The target was the HicB-like antitoxin of toxin-antitoxin system domain-containing protein, from Gammaproteobacteria.

Target sequence: MLIDFRLEYWIEDDWYVGHLKDVPGVFSQGETLEELQKNVKDAYYMMRASDESDTRELNSHITKIGIQV

Starting binder sequence: MSEEELMEKLFELAKKKIRKFKSSKARRRAETLLAEVEEMAEKYEFISEKVRRLAEEIIEALESGEASSEKHILNKINHLLALQKAAAAQQ

Predicted structure:
């Protein structure tokens, strides 16, 4: 499933620098907008994988909840 | 290795590698990111397990002398900063 995220970016010292407005802590840089987009996607997957490795002890469970926004 | 010793080793190795970057543009960006990593490490006494594991991975890559591209190293430093900020936000 493809989800659109809002990428905020600007030019800093000849780099495209940006972050996802909707996902805290996902940011990167690139020499072009396309490279920034690729690197931000890579950062998103890194953070997502990091969160999935965080399992609670005490036989915790994970489920999904849909929230109308 | 203590968390302080681990991060000190990371900074030493990363600074040495970054000083040898051929692209001045990449060097300046990496220096900016590493300075932020350093600031976060000074502000918080503890590092998360995720930060520790990535720091160890970066150290191993730098010590091996394996030819990693400047952009690969830059992205790893970026990821380390992201993990530090995520850990700080949980406080």
């Amino acid at each position: 499933m493809l989800i659109d995220f809002r990428l905020e970016y600007w030019i800093e010292d000849d780099w495209y620098v940006g972050h996802l407005k909707d996902v805290p802590g996902v940011f990167s840089q690139g020499e072009t907008l396309e490279e920034l987009q690729k690197n931000v996607k890579d950062a998103y997957y890194m953070m997502r994988a990091s969160d999935e490795s965080d399992t609670r002890e005490l036989n915790s469970h994970i489920t999904k909840i849909g929230i109308q926004v | 290795m203590s968390e302080e010793e681990l991060m000190e080793k990371l900074f030493e190795l990363a600074k040495k590698k970054i000083r040898k970057f051929k692209s001045s543009k990449a060097r300046r960006r990496a220096e900016t990111l590493l300075a932020e990593v350093e600031e976060m490490a000074e502000k918080y006494e503890f590092i998360s397990e995720k930060v520790r594991r990535l720091a160890e991975e970066i150290i191993e890559a730098l010590e091996s002398g394996e030819a990693s591209s400047e952009k690969h190293i830059l992205n790893k430093i970026n990821h380390l900063l992201a993990l530090q900020k995520a850990a700080a936000a949980q406080q």

No binding measurements entered this work; every structure and effect described was predicted.

In round 1 of the computational screen, L81F was predicted to weaken binding greatly. The binder's L81, on helix 4, had rested against F27 on a target strand, whereas the variant could not be placed on the target with confidence. The site may have had too little room for a second aromatic ring.

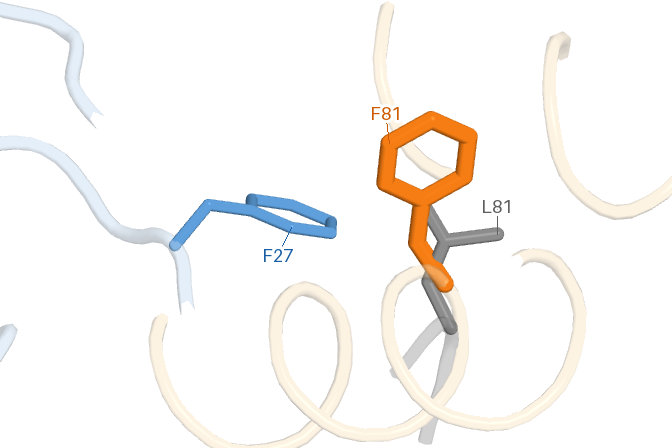
L81F beside target F27, with the old side chain gray, the new one orange and target residues blue, as in all close-ups. Each close-up shows one of several predicted models, with close polar atoms joined by dashes; the discussion ignores those that don't recur across predictions.

Round 2, L74T, was a large predicted regression from the parent sequence, still the starting design. L74, also on helix 4, had lain against target W15 and Q29, and no reliable binding mode emerged with threonine. This shorter, more polar residue probably covered the tryptophan poorly.

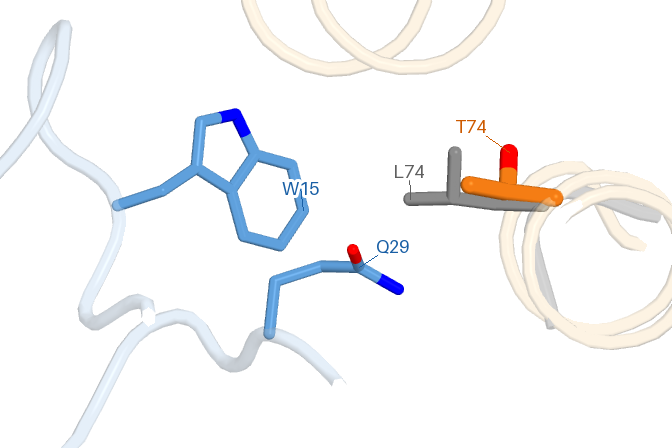
L74T overlaid on the parent pose, with target W15 and Q29.

In round 3, L74F produced much looser predicted binding than the parent sequence. The leucine's contacts with target W15 and Q29 again gave way to an uncertain pose. Since both a smaller and a larger residue fared badly, the position appeared to depend on shape as well as hydrophobicity.

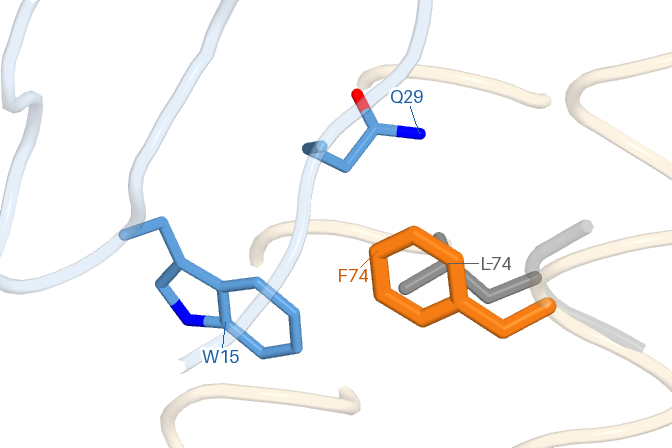
L74F with target W15 and Q29.

In the L83M variant of round 4, predicted recognition of the target was poorer. Methionine retained this helix 4 position's contact with target M46 and also reached S50, but binder K71 and K85 ceased to pack against target E35 and F27, respectively. The longer side chain may have shifted the helix at the expense of its other contacts.

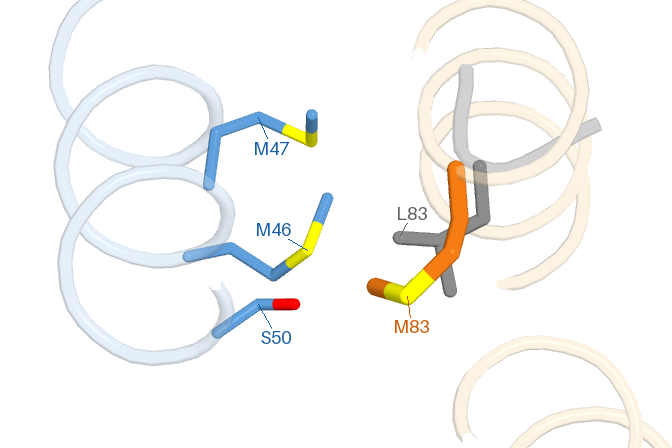
L83M with target M46, M47 and S50.

The round 5 variant, A26I+H79F, showed parity in predicted affinity. On helix 2, isoleucine turned a marginal contact with target W15 into packing, while on helix 4, F79 met target M46 and M47 where histidine had met A43 and M46. Binder K71 lost its packing with target E35, and L83 with M46. Gains and losses may have cancelled, and neither substitution was retained.

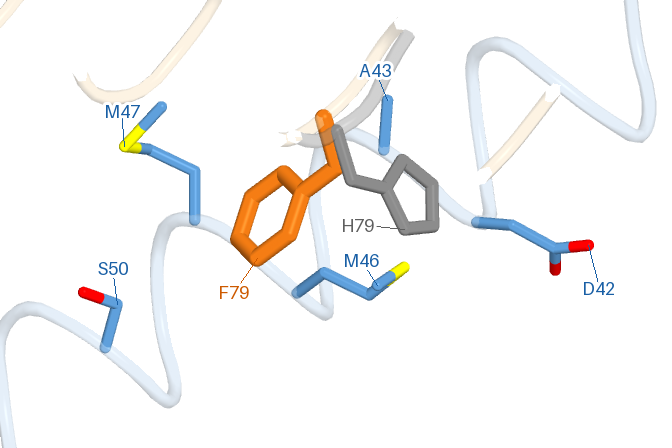
H79F with target D42, A43, M46, M47 and S50.

In round 6, R53V+N78R rendered the binder far less potent in the predictions, leaving no dependable pose. R53, on helix 3, had only grazed target S53, but N78, on helix 4, had packed against target F27 and hydrogen-bonded to its backbone. A long arginine was plausibly ill suited to that close approach, although the two substitutions were not separated.

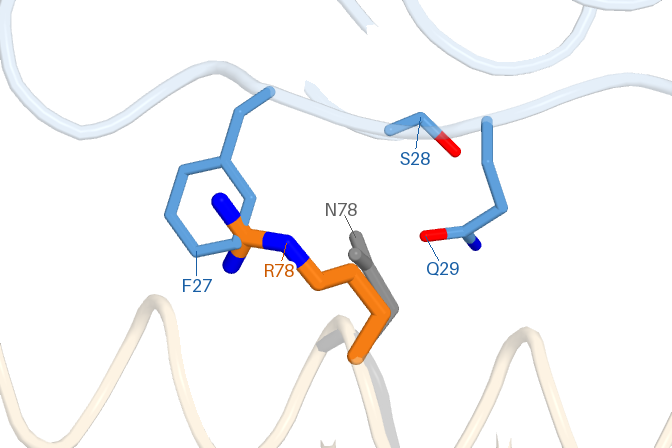
N78R overlaid on the parent pose, with target F27, S28 and Q29.

In round 7, R29F+L81Y was predicted to weaken binding severely. The binder's R29, on helix 2, had formed a salt bridge with target E12, hydrogen-bonded to Q29 and lain against W15, V17 and Q29. Phenylalanine could supply neither polar interaction, and tyrosine again put a ring where L81 had met target F27. Either change could have accounted for the absence of a well-defined complex.

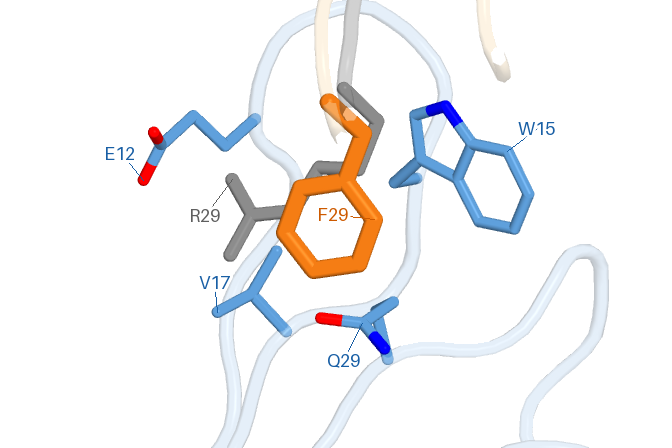
R29F overlaid on the parent pose, with target E12, W15, V17 and Q29.

Round 8, A82N, was a predicted improvement and became the parent sequence. Alanine, on helix 4, had touched only target F27. Asparagine hydrogen-bonded to the backbone of target G25 and F27 and packed against M46 and M47, and binder A86 also reached M47. Linking the target's strand to its helix apparently outweighed the loss of binder K50's hydrogen bond to target S50 and some packing by K71 and K85.

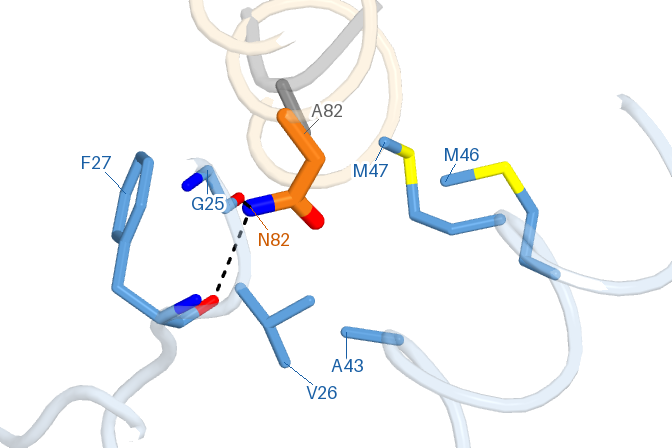
A82N with target G25, V26, F27, A43, M46 and M47.

In round 9, R53I produced predicted binding about equivalent to that of the parent sequence and was not kept. Arginine had merely brushed target S53, and isoleucine made no persistent contact, suggesting that this helix 3 position contributed little.

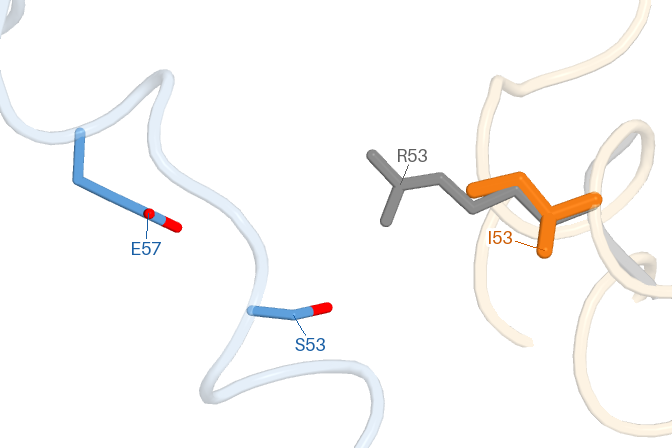
R53I with target S53 and E57.

In the R29E variant of round 10, predicted recognition was far poorer, and no trustworthy pose was found. The substitution removed the arginine that had paired with target E12 and contacted W15, V17 and Q29. Placing a negative charge opposite E12 probably turned attraction into repulsion.

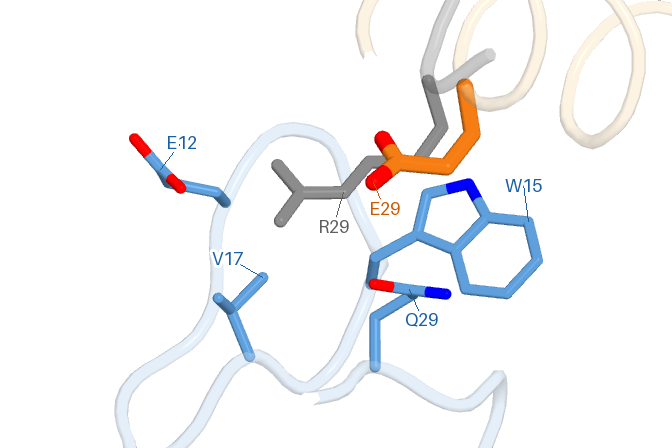
R29E with target E12, W15, V17 and Q29.

The round 11 variant, L81W, showed a large loss of predicted affinity. Tryptophan still touched target F27, but binder N78 shifted its packing from F27 to Q29, and N82 lost the G25 hydrogen bond and the M46 contact while gaining packing with F27. Every aromatic residue tried here accompanied a steep decline, consistent with excess bulk displacing neighboring side chains.

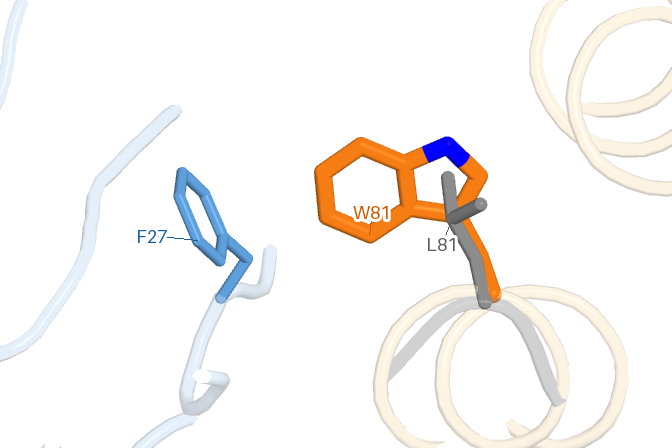
L81W with target F27.

In round 12, L83M+A86D rendered the binder less potent in the model. M83 contacted only target M46, whereas leucine had by then been touching both M46 and M47. D86, further along helix 4, kept the alanine's M47 contact but brought a like charge near target D51, and binder K50 lost its salt bridge to D54. Repulsion may have contributed, although L83M had already been unfavorable alone.

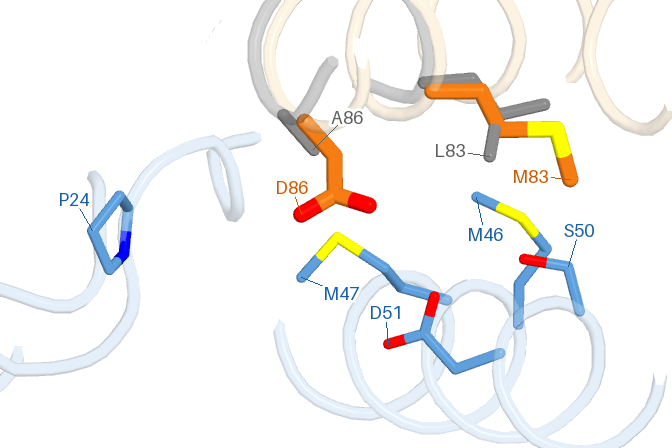
L83M+A86D with target P24, M46, M47, S50 and D51.

In round 13, N78V was predicted to weaken binding sharply. Valine packed against target F27 and S28 but could not reproduce the asparagine's hydrogen bond to the F27 backbone. Binder N82 gained packing along target G25 to F27 yet lost its G25 hydrogen bond and M46 contact, and R29 lost its hydrogen bond to target Q29. Together with round 6, this suggested a need for a compact polar side chain at position 78.

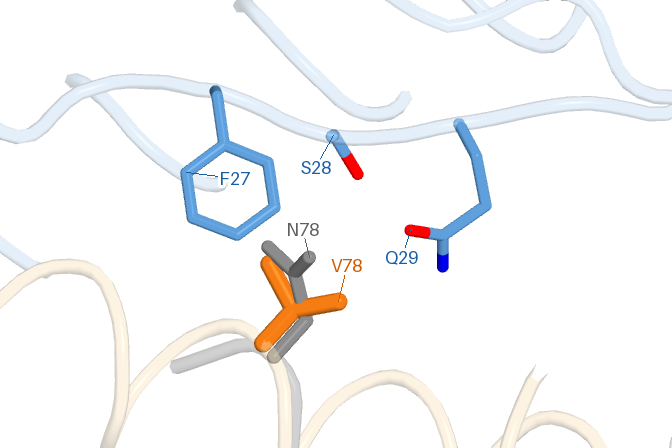
N78V with target F27, S28 and Q29.

Round 14, N82L, brought essentially no predicted change, and asparagine was retained. Leucine gave up both backbone hydrogen bonds but packed against target F27, A43, M46 and M47. Binder K71 and K85 regained packing, while R29, K50 and A86 each lost some. A medium-sized residue reaching the two methionines thus seemed to serve whether it was polar or hydrophobic.

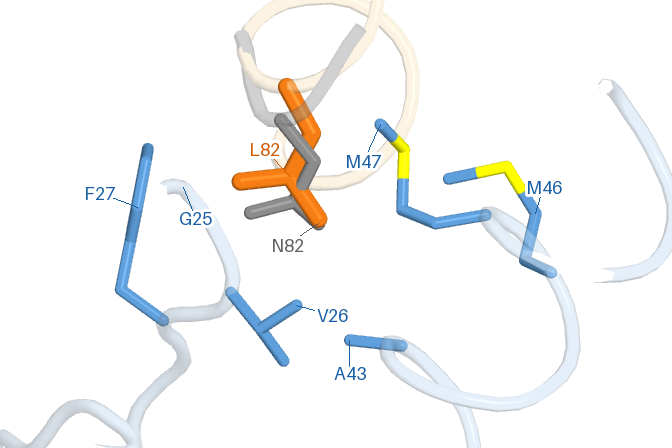
N82L with target G25, V26, F27, A43, M46 and M47.

In round 15, H79I+N82F produced far looser predicted binding, with no convincing placement on the target. H79 had rested on target A43 and M46, and N82 had linked the G25 and F27 backbone to the methionines. Phenylalanine may have overfilled a space that accepted leucine, but the branched isoleucine at position 79 could also have been responsible.

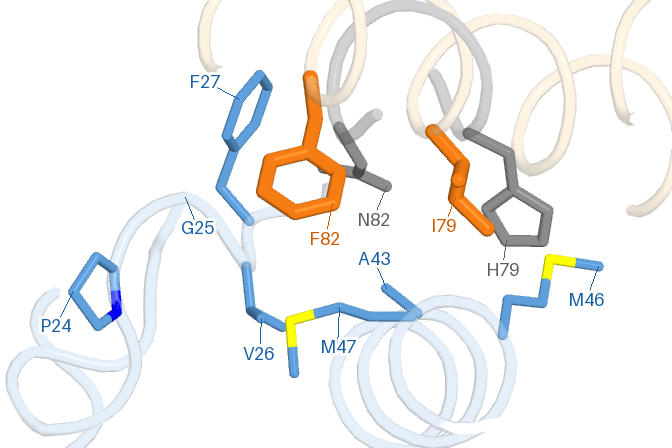
H79I+N82F with target P24, G25, V26, F27, A43, M46 and M47.

In the K25R+R53E variant of round 16, predicted recognition was much poorer. On helix 2, arginine preserved the lysine's hydrogen bonds and packing with target D14 and W15 and its salt bridge to E31, while E53 made no lasting contact. Elsewhere, binder K50 lost its salt bridge to target D51, H79 its A43 contact and N82 its G25 hydrogen bond. The substituted residues' own contacts did not explain the decline, although an added carboxylate near the acidic stretch around target D51 may have been unfavorable.

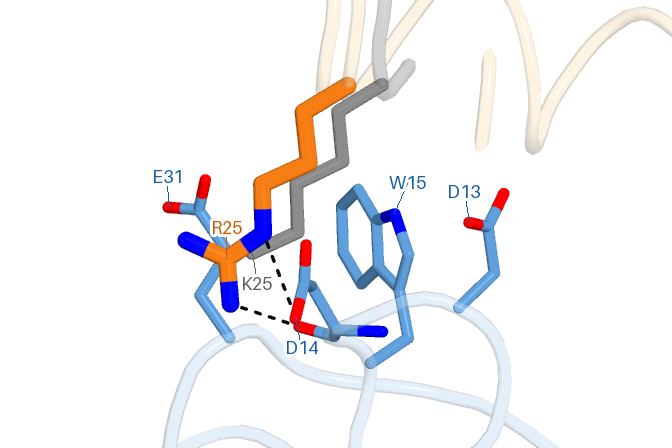
K25R with target D13, D14, W15 and E31.

The round 17 variant, T32K+N75Q, showed a gain in predicted affinity and became the parent sequence. On helix 2, K32 formed a salt bridge with target E12, where threonine had made no stable contact. On helix 4, N75 had scarcely reached target Q29 and N39, whereas the longer glutamine hydrogen-bonded to S28, D42 and the backbone of N39. Binder H79 also gained a hydrogen bond to D42, though it left A43, and R28 lost its salt bridge to target D13. Both longer side chains plausibly helped, but their contributions were not isolated.

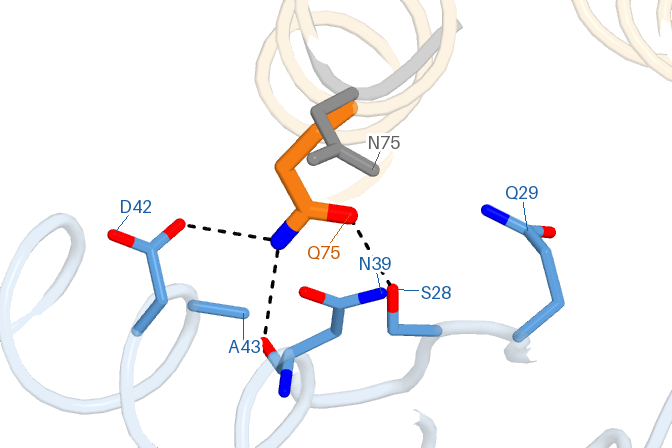
N75Q with target S28, Q29, N39, D42 and A43.

In round 18, E4K+E49L rendered the binder neither appreciably more nor less potent in the predictions and was not adopted. Position 4, on helix 1, had no sustained target contact before or after, and L49, on helix 3, only skimmed target T55. Both presumably lay too far from the interface to matter.

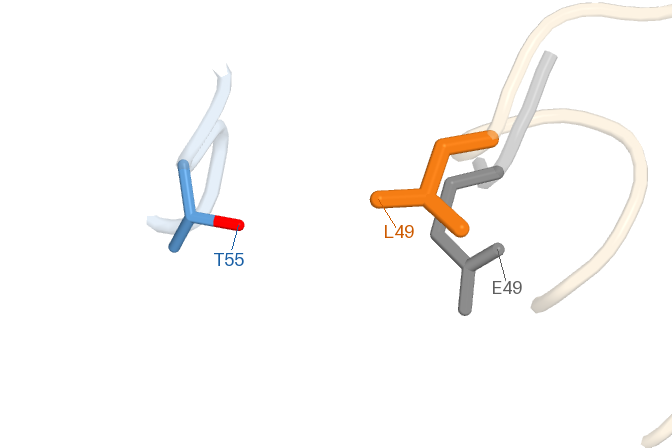
E49L with target T55.

The best design overall was T32K+N75Q+A82N, which had a confidently modelled interface and was predicted to bind far better than the starting design.

Final binder sequence: MSEEELMEKLFELAKKKIRKFKSSKARRRAEKLLAEVEEMAEKYEFISEKVRRLAEEIIEALESGEASSEKHILQKINHLLNLQKAAAAQQ

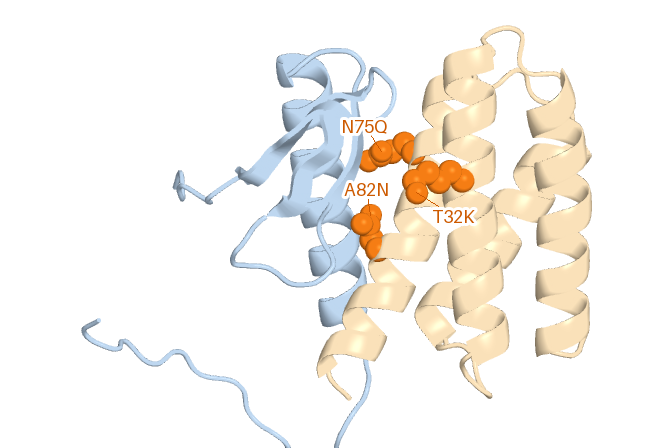
The final complex, with the target pale blue, the binder pale orange and side chains differing from the start as orange spheres.

Taken together, the predictions favored a binder whose helix 4 combined close hydrophobic fit with hydrogen bonds to the target's backbone. They preferred leucine at binder positions 74, 81 and 83, against target W15, F27 and the M46/M47 pair, respectively, and asparagine at 78, against the F27 backbone. Position 82 suited a medium-sized asparagine or leucine, and Q75 and H79 supplied hydrogen bonds around target D42. Around this core, the favored design matched acidic target residues with basic ones: R29 and K32 with E12, K25 with E31, K71 with E31 and E35, and K50 with D51 and D54. The predictions argued against aromatic residues at 74 and 81, threonine at 74, methionine at 83, loss of the amide at 78, and acidic residues facing target E12 or, less certainly, D51.